Scientist: What surface does this nanobody cover on its target, a MoaF-like domain-containing protein from Pseudomonadota?

Colleague: It covers strands rich in aromatic and aliphatic side chains, along with neighboring loops. All structures and outcomes here are computed, and none has been confirmed by experiment.

Scientist: The target sequence is MENQSPDTKPLFAGRSFRVDYEGLSAHNCYAEDGATIRYEIVSGPYAGASGEARCLWQQVGDGVYAISWQEADGATVVHLDDFVRGRSRAFFTAADLSFYRMVGALTALPE

The starting nanobody is EVQLVESGGRLVRTGGSLRLSCAASGYTVNSSAMGWFRQAPGKEREVVAAIAKRSGSTWYADSVKGRFTISRDNAKNTVYLQMNSLKPEDTAVYYCARITGGYGPVPSEERADYWGQGTQVTVSS

Co-folded model of the target and the binder:
Amino acid sequence: MENQSPDTKPLFAGRSFRVDYEGLSAHNCYAEDGATIRYEIVSGPYAGASGEARCLWQQVGDGVYAISWQEADGATVVHLDDFVRGRSRAFFTAADLSFYRMVGALTALPE
Amino acid sequence: EVQLVESGGRLVRTGGSLRLSCAASGYTVNSSAMGWFRQAPGKEREVVAAIAKRSGSTWYADSVKGRFTISRDNAKNTVYLQMNSLKPEDTAVYYCARITGGYGPVPSEERADYWGQGTQVTVSS
């Protein structure tokens, strides 16, 4: 399975962003093709942790993307990221099926 | 080899206080996040408190917030759980764990790779 537009880069490709949710902040860094996220947790219970995952994305509006990946333990992360307005909504399902919805600021980081 | 050994669990009266200790060997306690979990009879194990690596940021379950404090003593390679204002519903086996972490807002046992054997805390009326 391939991303929605394999011959077109998403707007976030090759760029890094900070997300700030209540209780969780992270730096999300996307590969040049937009198909890999590398992240570092900045605040919250997992501060200092990092990870990498293949992500899938779909453009759902002008500057708005659904971006998703699965963690090694089976947890799922779905971001609905508005890169124009600087806002992120995240849907997180933990491995034990607990479900969390988070809303916060999305800020571009220097190159 | 990584080992975690809990101690300090005992019988205490409602309203009392107790400090649990988790001595680590085989690694340095500030090199990872650490957590305290508990399992009451007939219940699933649940996260109680966590402390982030290096930064020392803390997290607490709502049921213990304001009453319990997690801390770390790097010189003794030990993590503590100070429990105040204890209630009968705090009765459980308490475990410490090393947490590998990941993306997510709440600590979970699925992200712990080493566990102690547990220490029993019993809170009487």

Numbering runs sequentially along each chain. What does Arg111Phe do in the binder's CDR3 loop?

Colleague: Arg111 lies against target Tyr46 and forms salt bridges with Glu71 and Asp73. The substitution brings a large predicted loss, with no reliable binding pose. Phenylalanine cannot pair with those acids, which is probably the cost.

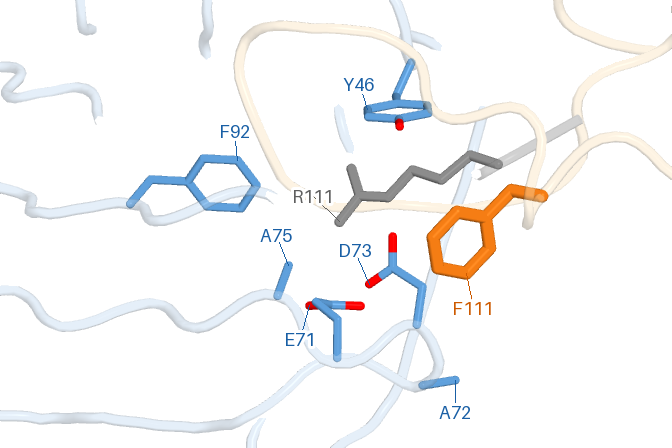
Arg111Phe is shown near target Tyr46, Glu71 and Asp73, with the old side chain gray, the new one orange and target residues blue. Each close-up shows one of several predicted models, with close polar atoms joined by dashes; some don't hold up in repeat predictions, and the text doesn't count them.

Scientist: And Lys53Leu, in CDR2?

Colleague: Lys53 touches target Gly48 and hydrogen-bonds to its backbone. Predicted binding is essentially unchanged, so the starting design remains the current lead. Leucine makes no lasting contact, suggesting that the lysine's bond contributes little.

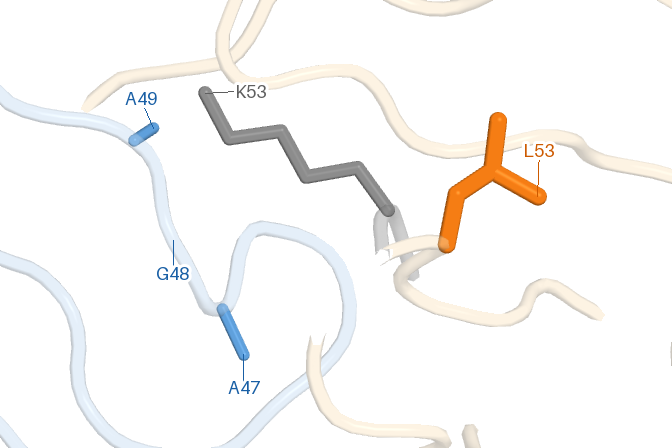
Lys53Leu is shown beside target Ala47, Gly48 and Ala49.

Scientist: Back in CDR3, what about Val106Phe?

Colleague: Val106 rests on target Tyr100, and its backbone hydrogen-bonds to target Tyr46. This variant is predicted to bind much more weakly. Its placement is uncertain, but the ring may be too bulky here.

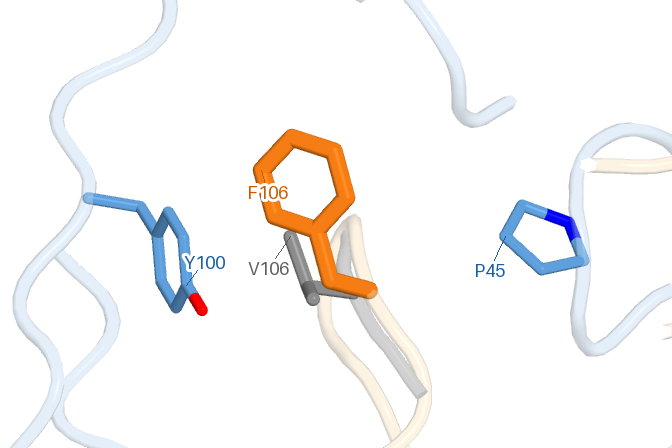
Val106Phe appears with target Pro45 and Tyr100.

Scientist: How does Gly102Tyr fare?

Colleague: Gly102 only grazes target Tyr39, Ile41, Tyr46, Ala49 and Glu71. Tyrosine gives a large predicted loss and no dependable pose. With so many neighbors, there is probably little room for a side chain.

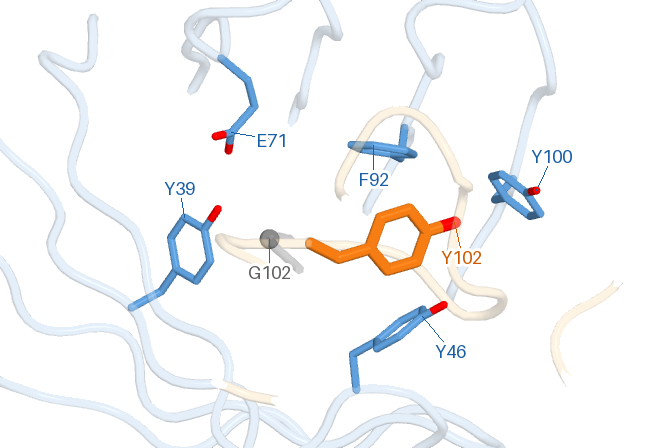
Gly102Tyr is drawn among target Tyr39, Tyr46 and Glu71.

Scientist: What happens with Pro105Phe?

Colleague: Pro105 sits on a hydrophobic patch formed by target Phe92, Tyr100 and Met102. Predicted binding falls sharply, and no clear pose emerges. Phenylalanine is also hydrophobic, so proline's shape or its restraint on the backbone may be what counts.

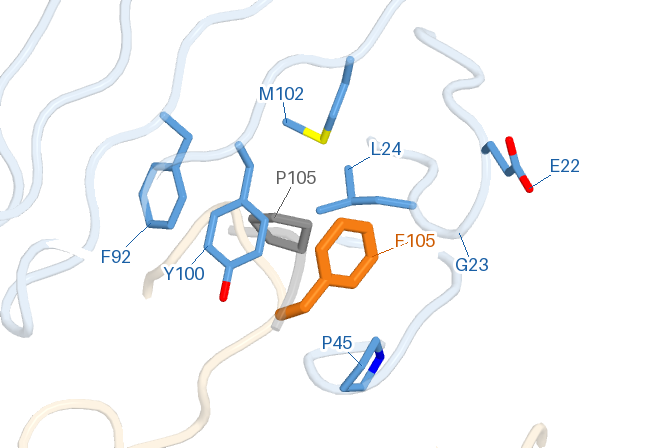
Pro105Phe is shown with target Phe92, Tyr100 and Met102.

Scientist: And the smaller Pro105Ala?

Colleague: Replacing the proline on that same patch with alanine also causes a large predicted loss, leaving the pose unresolved. Excess bulk cannot explain both variants, which strengthens the case for proline's compact, rigid ring.

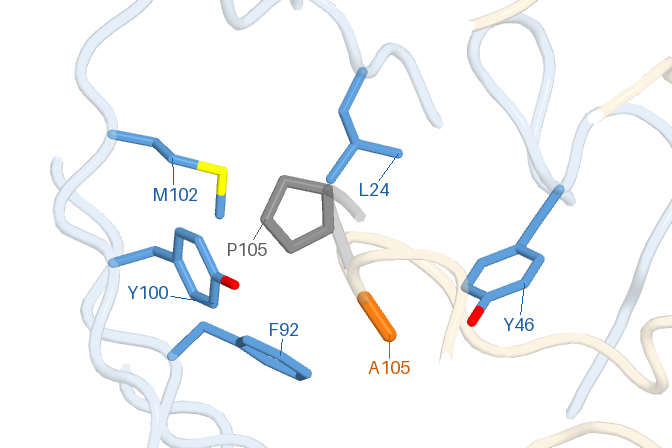
Pro105Ala is laid onto the earlier design's pose, near target Phe92, Tyr100 and Met102.

Scientist: What does Val106Gln do?

Colleague: It replaces the valine on target Tyr100 with a polar side chain. The result is a predicted loss, milder than with phenylalanine, again without a trustworthy pose. Both results suggest that a small nonpolar group fits best.

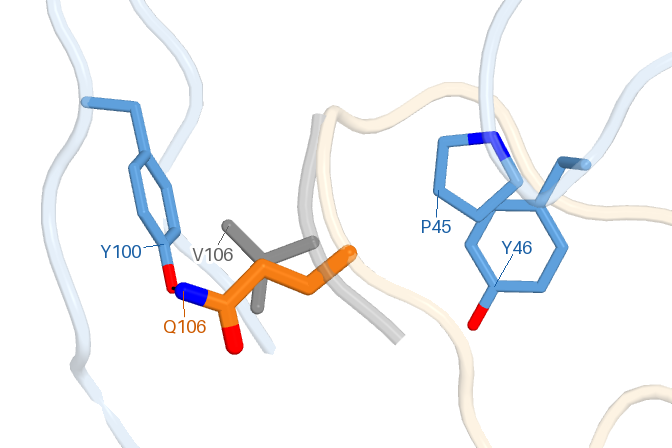
Val106Gln appears beside target Pro45, Tyr46 and Tyr100.

Scientist: What about Tyr103Val?

Colleague: Tyr103 nestles among target Leu24, Ala26, Asn28, Tyr39, Ile41, Trp69, Glu71, Val77 and His79. It hydrogen-bonds to Asn28, and through its backbone to Tyr39 and Glu71. With valine, the nanobody is predicted to bind far more weakly and cannot be placed reliably. Valine is probably too short for this pocket, and it lacks the hydroxyl.

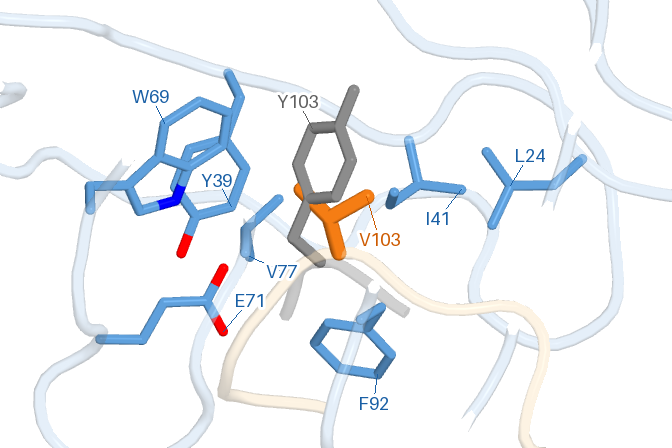
Tyr103Val is drawn among target Leu24, Tyr39, Trp69 and Val77.

Scientist: And Tyr103Leu?

Colleague: That offers the tyrosine's pocket a longer aliphatic group. The predicted loss is again large, with no settled pose. Hydrophobicity alone apparently cannot replace a flat ring with a hydrogen-bonding tip.

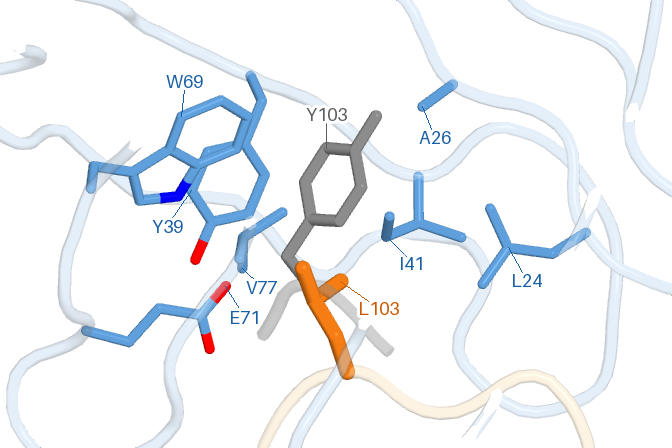
Tyr103Leu is shown with target Leu24, Ala26, Ile41 and Trp69.

Scientist: How does Glu110Ser fare?

Colleague: Glu110 leans on Ala95 in a target loop. Serine brings a large predicted gain, and this variant becomes the current lead. Ser110 touches target Asp73 and hydrogen-bonds to it. The benefit may come from both that bond and the removal of a negative charge near the aspartate.

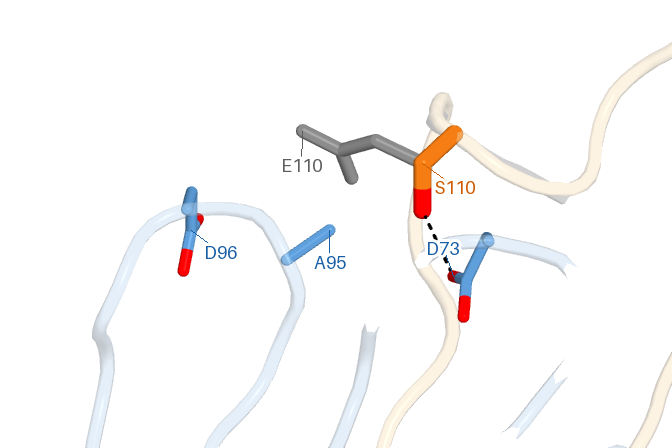
Glu110Ser appears near target Asp73, Ala95 and Asp96.

Scientist: What does Gly101Leu do on that background?

Colleague: Gly101 lightly brushes target Tyr46 and Ala49. The variant is predicted to bind much more weakly than the current lead. Leucine makes fuller contact with both residues, but binder Ser110 no longer presses against target Asp73. Accommodating leucine may shift the loop at the expense of contacts elsewhere.

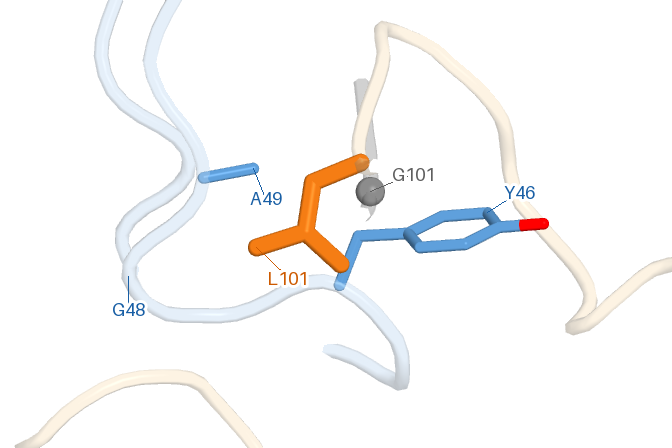
Gly101Leu is drawn beside target Tyr46, Gly48 and Ala49.

Scientist: What happens with Tyr103Asp?

Colleague: An acid replaces the ring lying among target Leu24, Ile41 and Trp69. A large predicted loss follows, with no credible pose. Like valine and leucine, aspartate lacks the ring's reach, and burying its charge near target Glu71 is probably costly too.

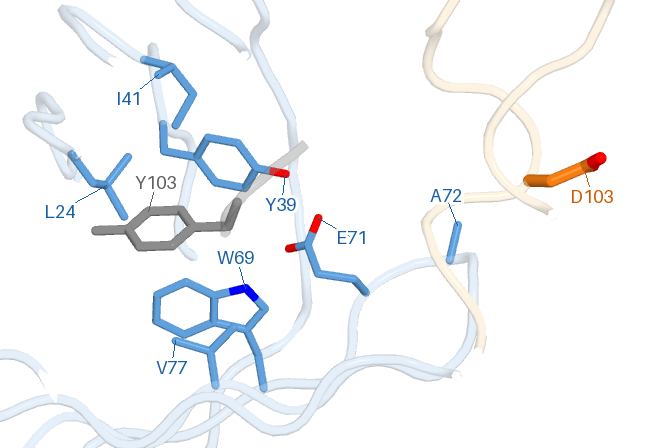
Tyr103Asp is laid onto the earlier design's pose, among target Leu24, Ile41, Trp69 and Glu71.

Scientist: And Ser110Lys?

Colleague: Ser110 holds the hydrogen bond to target Asp73. Lysine produces a large predicted loss, and the pose becomes uncertain. Although its charge should suit the aspartate, both lysine and glutamate trail serine, so small size seems to matter more than charge.

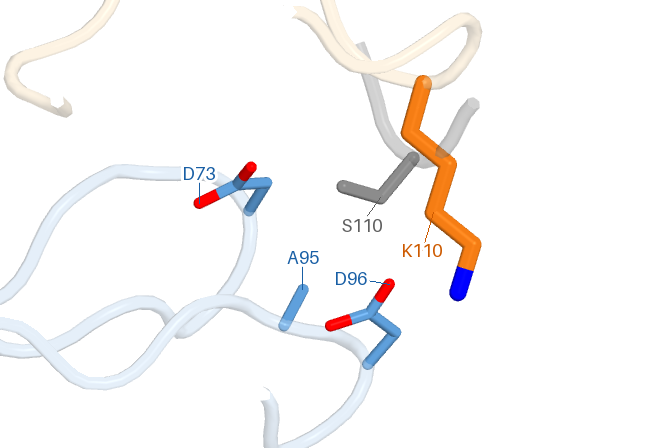
Ser110Lys is shown near target Asp73, Ala95 and Asp96.

Scientist: What about Gly102Glu?

Colleague: This is the glycine that skims target Tyr39, Glu71 and their neighbors. The variant is predicted to bind far more weakly, with no well-defined placement. Crowding would explain both this and the tyrosine result, and repulsion from Glu71 may add to it.

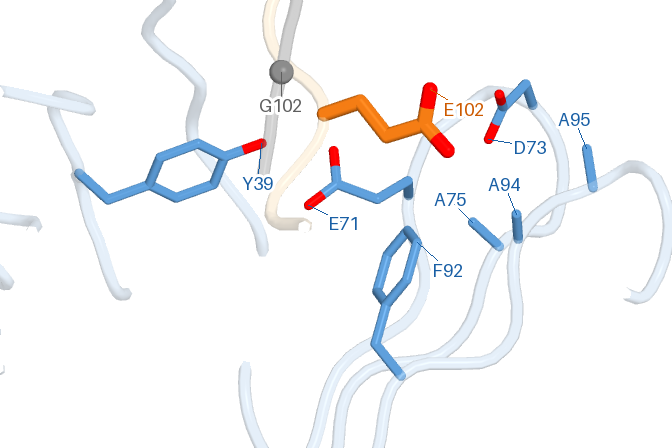
Gly102Glu appears with target Tyr39, Glu71, Asp73 and Phe92.

Scientist: What does Thr100Arg do?

Colleague: The binder's Thr100 makes only glancing contact with target Ala49. Arginine gives a predicted gain and joins Ser110 in the current lead. It merely brushes target Tyr46, so the contacts do not explain the improvement.

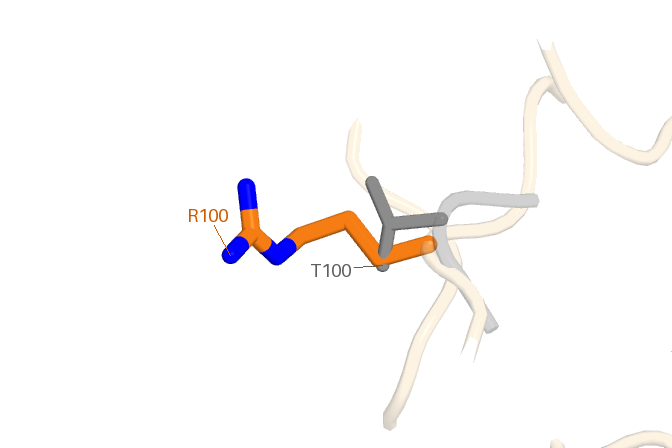
Thr100Arg is shown with no target residue close enough to draw.

Scientist: How does Gly101Asn fare?

Colleague: It puts an amide where glycine grazes target Tyr46 and Ala49. The predicted loss is large, and no reliable pose remains. As with leucine, the side chain may disturb the loop without enough compensation.

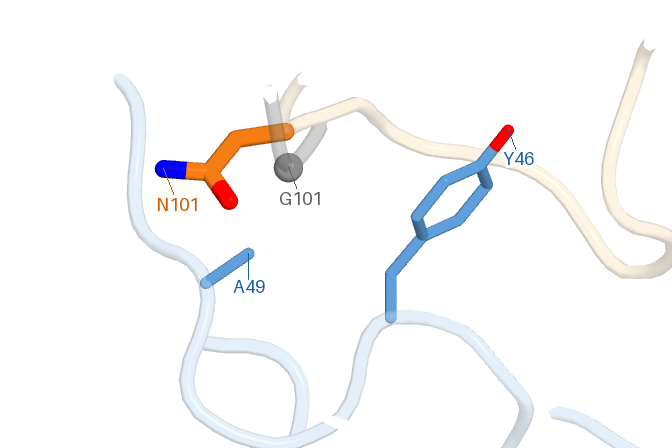
Gly101Asn is drawn beside target Tyr46 and Ala49.

Scientist: And Gly101Asp?

Colleague: The same glycine beside target Tyr46 and Ala49 becomes an acid. This variant is predicted to bind more tightly and becomes the current lead. Asp101 rests on target Ala49 and hydrogen-bonds to the backbone of target Ser50, while binder Arg111 gains a hydrogen bond to target Tyr46. A carboxylate may accept the backbone bond better than asparagine's amide does, and leucine's side chain cannot accept it at all.

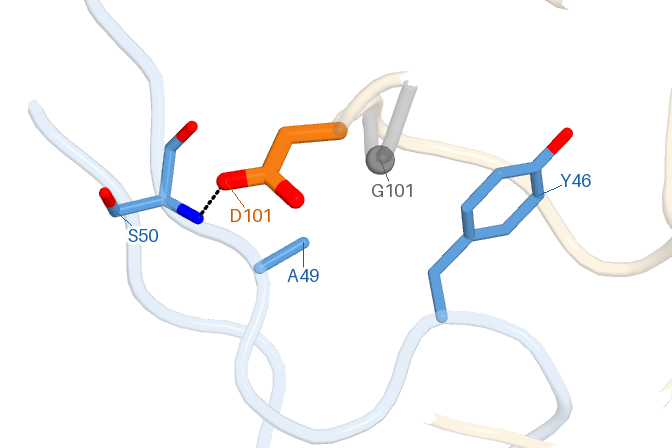
Gly101Asp is shown with target Tyr46, Ala49 and Ser50.

Scientist: Which design is best overall?

Colleague: The one carrying Glu110Ser, Thr100Arg and Gly101Asp, which is predicted to bind much more tightly than the start and has a confidently modelled interface.

Its sequence is EVQLVESGGRLVRTGGSLRLSCAASGYTVNSSAMGWFRQAPGKEREVVAAIAKRSGSTWYADSVKGRFTISRDNAKNTVYLQMNSLKPEDTAVYYCARIRDGYGPVPSESRADYWGQGTQVTVSS

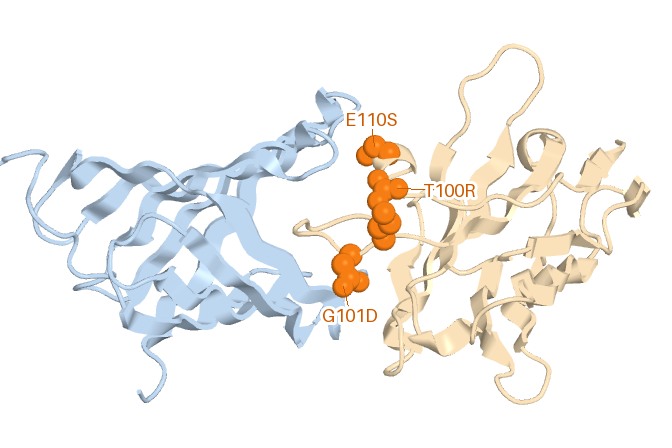
The whole final complex shows the target in pale blue and the binder in pale orange, with side chains that differ from the start as orange spheres.

Scientist: So what does this target want from a binder?

Colleague: The predictions favor an interface carried by CDR3. On the binder, that means tyrosine at 103 to fill the pocket in the strands, proline at 105 on the hydrophobic patch, compact valine at 106 and glycine at 102, where space looks tight. The target's acidic Glu71 and Asp73 are best met by arginine at 111, with a small hydrogen-bonding serine at 110. Aspartate at 101 reaches the target's backbone, and arginine at 100 helps for unclear reasons, while position 53 in CDR2 tolerates leucine.

The predictions disfavor aliphatic or acidic replacements for the binder's Tyr103, giving up Pro105, phenylalanine at 111, larger side chains at 102 or 106, and long charged ones at 110. They also argue against leucine or asparagine at 101, where even side chains as alike in shape as asparagine and aspartate give opposite outcomes.